Designing a minibinder against a DUF5615 protein

The target is a DUF5615 domain-containing protein from Chloroflexota, with this sequence: MIIVDENLHDQHILEAISAWYPGQVASVVTLRPGTVIKDEAIPALLLQAVQPTFVTIKVTDFWKKAPPHSGYCIIAVALSKERAREVPDLLRRFFRLPAFKTQALRMGKTIRLAPNRIRYYESDRCVQSLPWPG

Our binder starts out as: NSSFFSSSFSAYLVKKVKKYYLKMLSKAKSKKRKEQILKDFRAIKKSILEAGYDEAKNELEKIEKELKKIVSQ

Here is the predicted structure of the unmutated complex.
Amino acid sequence: MIIVDENLHDQHILEAISAWYPGQVASVVTLRPGTVIKDEAIPALLLQAVQPTFVTIKVTDFWKKAPPHSGYCIIAVALSKERAREVPDLLRRFFRLPAFKTQALRMGKTIRLAPNRIRYYESDRCVQSLPWPG
Amino acid sequence: NSSFFSSSFSAYLVKKVKKYYLKMLSKAKSKKRKEQILKDFRAIKKSILEAGYDEAKNELEKIEKELKKIVSQ
Repeated sequence: MIIVDENLHDQHILEAISAWYPGQVASVVTLRPGTVIKDEAIPALLLQAVQPTFVTIKVTDFWKKAPPHSGYCIIAVALSKERAREVPDLLRRFFRLPAFKTQALRMGKTIRLAPNRIRYYESDRCVQSLPWPG
Repeated sequence: NSSFFSSSFSAYLVKKVKKYYLKMLSKAKSKKRKEQILKDFRAIKKSILEAGYDEAKNELEKIEKELKKIVSQ
């Protein structure tokens, strides 16, 4: 299951993810309609889903701030808001990597996903760095 | 009214968090795993309070006390 933040709650983005992702694609806007959900509440909200991957462009609010937790994955995509429509293709390329291919493999990881670099950490908070292949 | 919705949402959130952590503790087979689950709960409690849901503090403290009792067994 992929859950996008409110800044990625866009029909084109959701459809583009759904075109290649075989699982459920949802938005925080639809999890609790009519409610403004503060970023600090997102970790607790994610626990209501099974093995969710949460996708956001709010790097400063989630990278090294949200607690690492085996009940979810957080992907902070390092793109400006104006480039939000590039997120689906960047995610597709990322999900092809063997270490991140399945929702189970992603659990417990907080990931900073950039066009030129991938960084992540787990419960030990030790940052790992990966180049993009190709 | 964002304040009214925040109170209703915080009650919903705390209910789901309680259910999640009781389930996790019921499946844990070692004291070390139970202690890690309690540590993880405290991090989630901190995040909820940092979101400004002060009305949830008393219920979250009650949940923490209940979880501590289970871990101490």

Every structure and binding outcome here is a computed prediction, and nothing is measured.

1. Should the binder carry Leu13Tyr and Ile48Asp, its predicted affinity will fall steeply. In the starting design, our first template, Leu13 rests against the target's Ala44 and Leu45, and Ile48 also meets Ala44. The candidate has no reliable docking position. A bulky ring and a charge probably suit this nonpolar patch poorly, though we can't separate their effects.

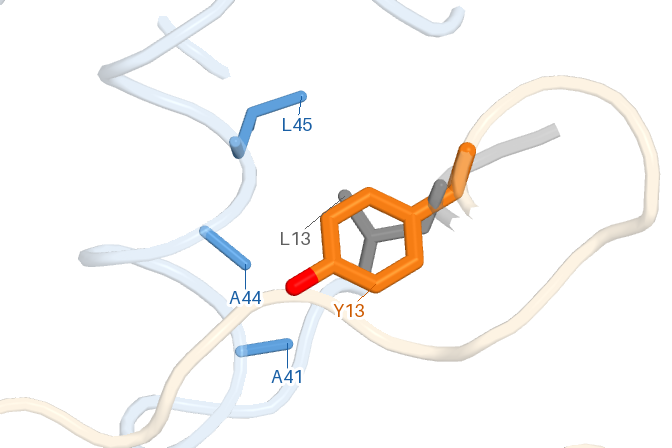
Leu13Tyr is overlaid on the earlier pose, with the old side chain gray, the new one orange, and target Ala41, Ala44 and Leu45 blue. Dashes in these pictures mark polar contacts in a single prediction; the description keeps to bonds found in a majority of the models.

2. The model suggests that Glu50Arg with Ala51Asp leaves affinity far lower than before. Both original residues touch target Glu40, and Ala51 also meets target Ala41. No convincing complex emerges, perhaps because aspartate brings a negative charge up against that glutamate. We keep the template.

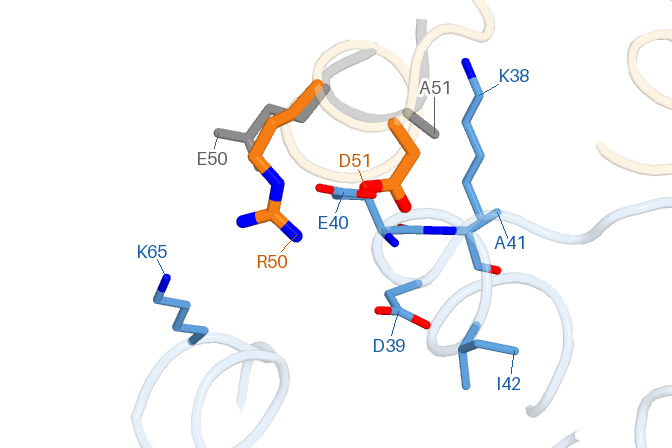
Ala51Asp and Glu50Arg are overlaid on the earlier pose near target Lys38, Glu40 and Ala41.

3. Here's what Phe9Leu and Arg33Lys do to this binder: they sharply lower predicted affinity. On the binder's first helix, Phe9 nestles among target Arg32, Thr35, Ile37 and Leu45, whereas Arg33 has no lasting partner. The candidate can't be placed with confidence, and the likelier cause is that leucine covers less surface than the ring. Neither swap stays.

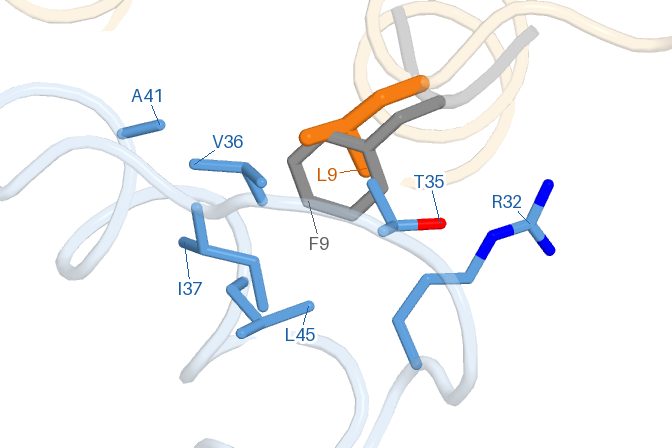
Phe9Leu appears among target Arg32, Thr35, Ile37 and Leu45.

4. Tyr20Met with Ala43Val is a large predicted loss for binding. In the template, Tyr20 lies against target Leu47 and His69, and Ala43 against target Pro67. The candidate's placement is uncertain, so we drop it. Branched valine may crowd the proline, but this pair alone can't establish that.

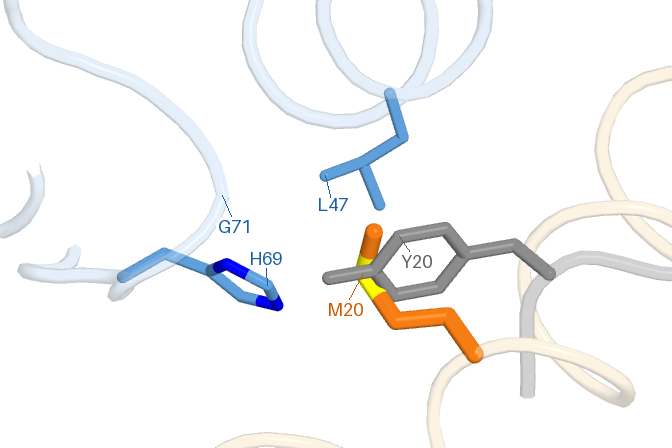
Tyr20Met appears beside target Leu47, His69 and Gly71.

5. Should the binder carry Gln36Phe and Glu50Ala, its affinity is expected to rise. Binder position 36 has no stable contact before or after. Ala50 still touches target Glu40, while binder Tyr53 loses touch with target Ala41. Removing one of two neighboring negative charges plausibly helps, though neither swap is tested alone. Both go into the template.

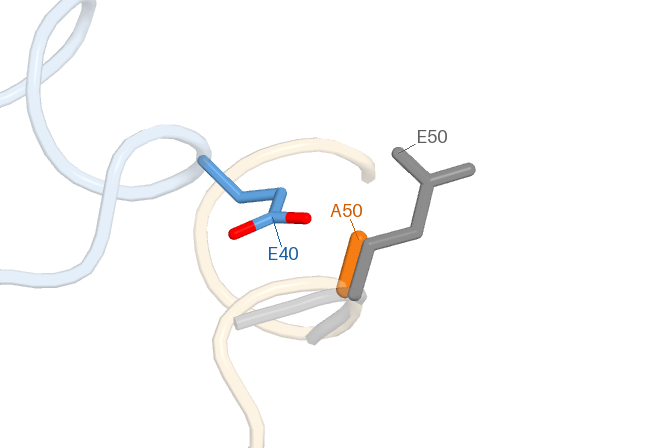
Glu50Ala is shown next to target Glu40.

6. The model suggests that Asp40Glu leaves affinity much higher than before. On the binder's second helix, Asp40 leans on target His69. Glutamate keeps that contact and adds hydrogen bonds to both the backbone and side chain of target Ser70. One extra methylene apparently brings the carboxylate within reach of them. This candidate becomes the template.

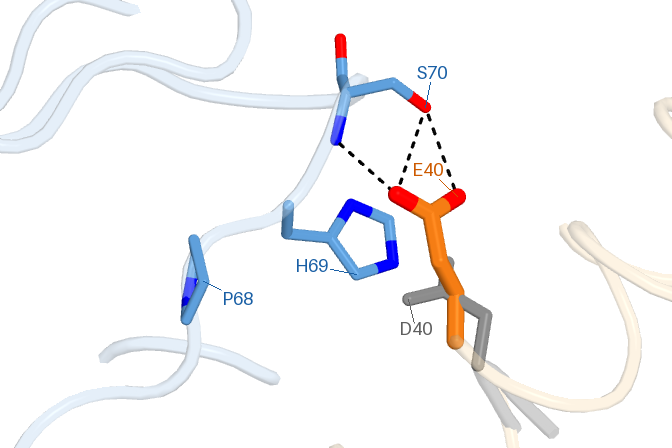
Asp40Glu is shown with target Pro68, His69 and Ser70.

7. Here's what Tyr20His and Ile44Ser do: they greatly reduce computed affinity. Binder Tyr20 meets target Leu47 and His69, while Ile44 sits between the target's helix, at Pro43 and Ala44, and its His69 loop. We get no dependable complex and keep neither swap. Small, polar serine probably leaves a gap in this packing, though histidine may contribute.

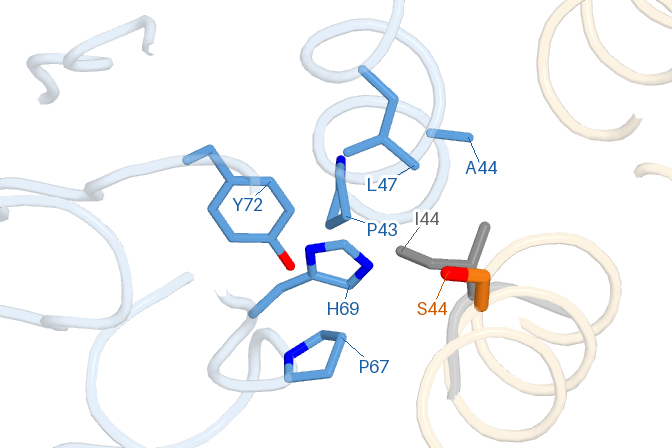
Ile44Ser is overlaid on the earlier pose among target Pro43, Ala44, Leu47 and His69.

8. Tyr12Phe is predicted to be roughly binding-neutral. Binder Tyr12 lies along target Arg32 and hydrogen-bonds to target Gln48. Phenylalanine gives up that bond but touches both residues, suggesting that the ring matters more than its hydroxyl. The template keeps tyrosine.

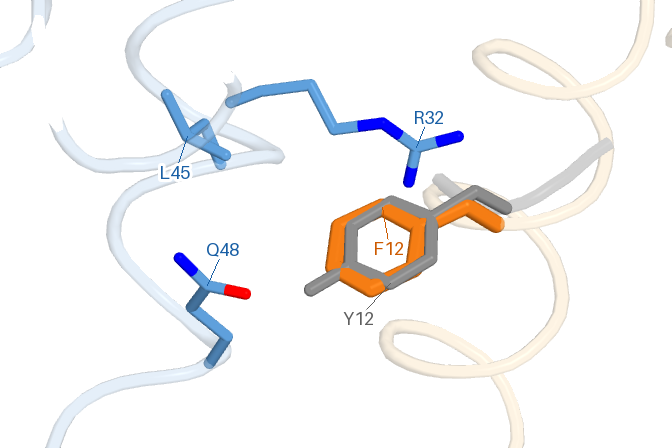
Tyr12Phe appears with target Arg32, Leu45 and Gln48.

9. Should the binder carry Glu40Leu and Ser47Lys, its modelled affinity will plunge. The template's Glu40 hydrogen-bonds to target Ser70, and its Ser47 to the backbone of the target's own Glu40. Leucine's side chain can't make such bonds, and lysine may be too long for serine's place. Either could explain why no clear binding arrangement appears, and we discard both.

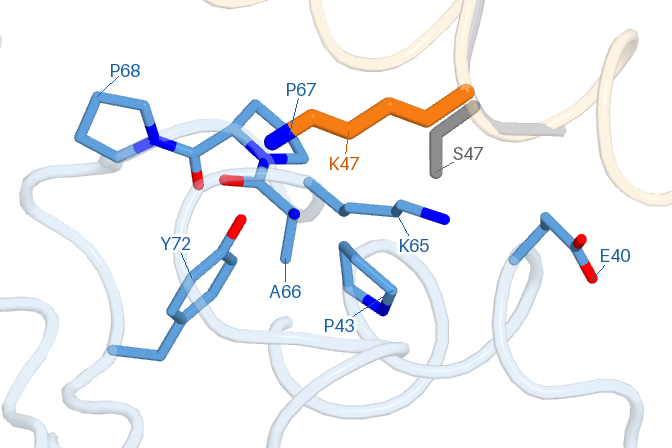
Ser47Lys is overlaid on the earlier pose near target Glu40, Pro43 and Pro67.

10. The model suggests that Ser8Ala with Ala51Glu leaves affinity far below the template's. Binder Ser8 only grazes target Arg32, and alanine there finds no regular partner. Ala51 fits against target Lys38, Glu40 and Ala41, its backbone hydrogen-bonding to Lys38. The candidate docks differently, with Glu51 forming a salt bridge to target Arg32 and touching Ala44 and Leu45. Glutamate likely fits badly beside the acid at the original site, so the template stands despite the new salt bridge.

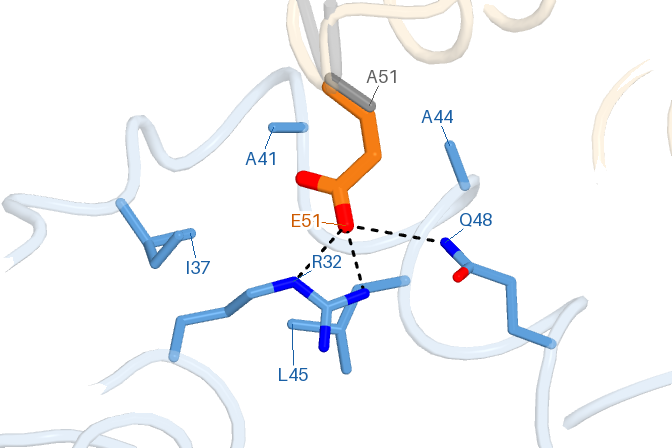
Ala51Glu is shown near target Arg32, Ala44 and Leu45, with the old binder overlaid on the new pose.

11. Here's what Leu13Trp and Tyr20Val do: they cut predicted affinity severely. The binder shifts, taking position 13 from target Ala44 and Leu45 to Leu47 and Gln48, while position 20 keeps target His69 but loses Leu47. As with tyrosine earlier, a large ring may not fit at 13, though each time a second swap clouds the reading. We carry neither forward.

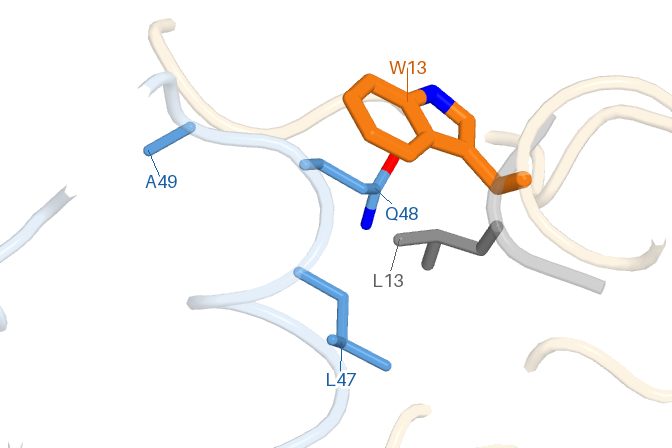
Leu13Trp is shown near target Leu47, Gln48 and Ala49, with the old binder overlaid on the new pose.

12. Lys16Ile with Tyr21His is a predicted gain for binding. Binder Lys16 has no consistent contact, but isoleucine reaches target Leu45, Leu47 and Gln48. His21 preserves tyrosine's hydrogen bond to target His69 while letting go of Leu47. Elsewhere, binder Tyr12, Tyr20 and Ile44 pick up target Leu45, Gly71 and Tyr72, respectively. Broader nonpolar packing is a reasonable explanation, but the credit belongs to the pair, and both join the template.

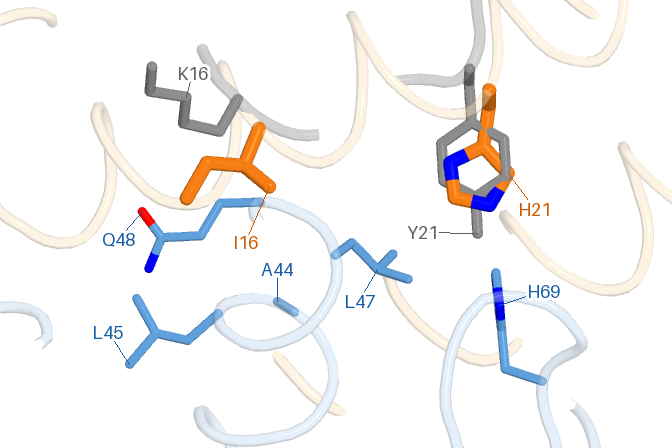
Lys16Ile and Tyr21His appear with target Leu45, Leu47, Gln48 and His69.

13. Should the binder carry Tyr20Glu and Phe36Arg, its predicted affinity will hold about steady. Position 20 retains target Leu47 but loses His69 and Gly71. Phe36 by now touches target Ser123, which arginine doesn't, and binder Ser47 parts from target Pro67. Meanwhile, binder His21 and Met24 settle against target His69, perhaps compensating. The template is unchanged.

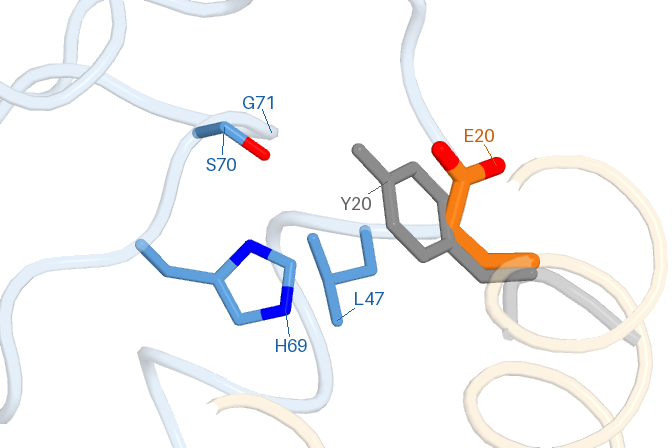
Tyr20Glu appears beside target Leu47, His69 and Gly71.

14. The model suggests that Tyr20Met alone leaves affinity about where it was. Of tyrosine's partners, methionine keeps only target Leu47, and again binder His21 and Met24 close in on target His69. That points toward Ala43Val as the trouble in candidate 4, although the template has changed since. We stay with tyrosine.

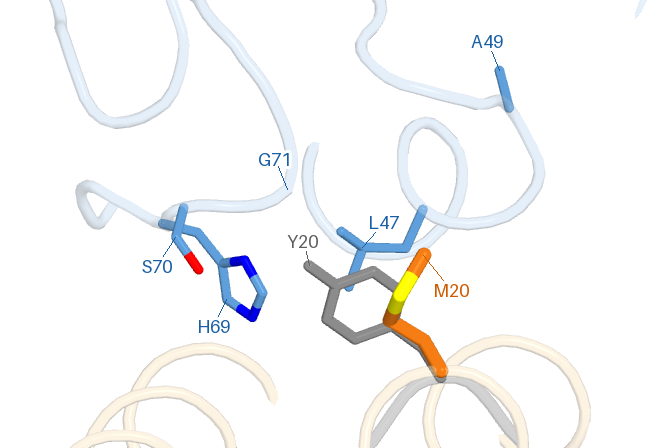
Tyr20Met is shown with target Leu47, His69, Ser70 and Gly71.

15. Here's what Val17Arg does to this binder: it drastically lowers expected affinity. Binder Val17 sits against target Ala44, and with arginine there is no trustworthy docked structure. A long, charged side chain presumably can't be accommodated on this snug, nonpolar patch. Valine stays.

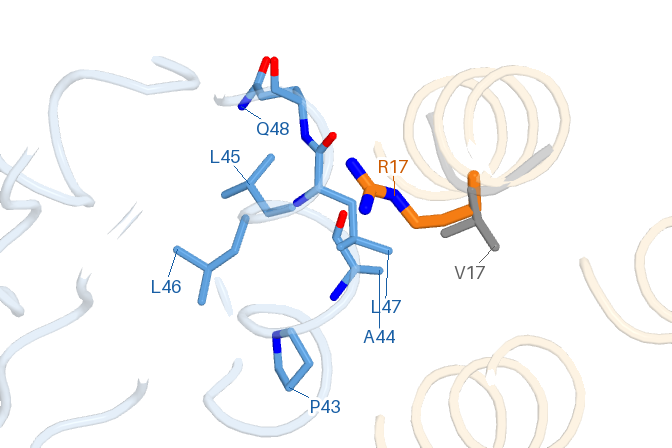
Val17Arg is overlaid on the earlier pose near target Pro43, Ala44 and Leu47.

16. Arg33Leu is essentially binding-neutral in the prediction. Binder Arg33 merely brushes target Ser70, and leucine makes no persistent contact, so this position seems peripheral. We leave the template as it is.

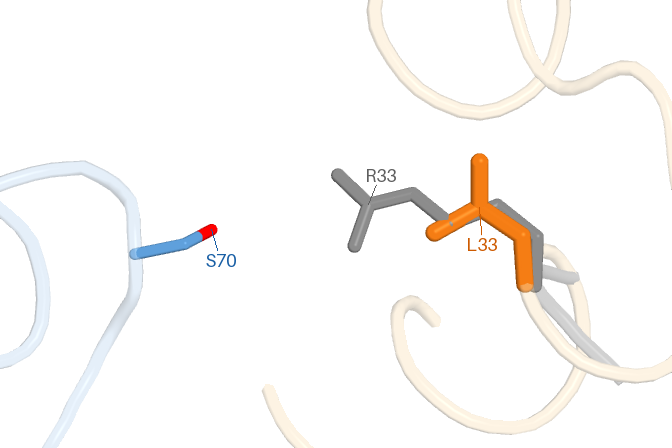
Arg33Leu is shown with target Ser70.

The best design overall is candidate 12, which carries Lys16Ile, Tyr21His, Gln36Phe, Asp40Glu and Glu50Ala. Its interface is modelled with confidence, and it is predicted to bind far better than the starting design.

Its sequence is: NSSFFSSSFSAYLVKIVKKYHLKMLSKAKSKKRKEFILKEFRAIKKSILAAGYDEAKNELEKIEKELKKIVSQ

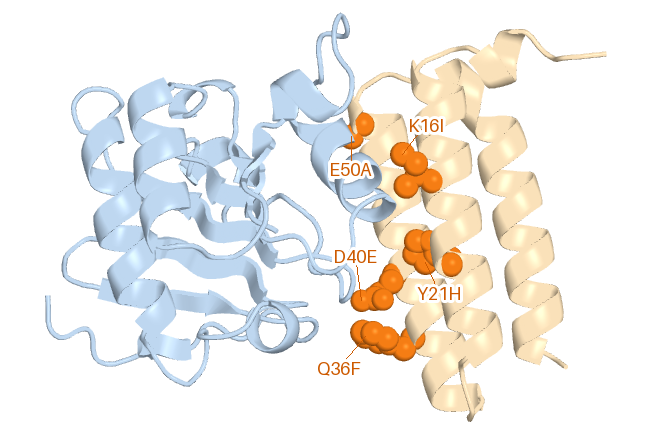
The whole final complex shows the target in pale blue, the binder in pale orange and the changed side chains as orange spheres.

So what does this target want? The predictions favor close nonpolar packing on and around its helix from Pro43 to Gln48. The binder supplies that with aromatic rings at 9 and 12 and aliphatic side chains at 13, 16, 17, 44 and 48. At the target's His69 and Ser70, they favor hydrogen-bonding partners: histidine or tyrosine at binder position 21 and, most clearly, glutamate at 40. Near target Glu40 and Pro67, they favor small, uncharged residues, namely the binder's Ala43, Ser47, Ala50 and Ala51. Binder positions 20, 33 and 36 tolerate some variety.

The clearest thing to avoid is arginine at binder position 17. Less certainly, because the swaps come in pairs, the predictions also argue against large rings at 13, acids at 48 or 51, smaller side chains at 9 or 44, added bulk at 43 or 47, and a nonpolar residue at 40.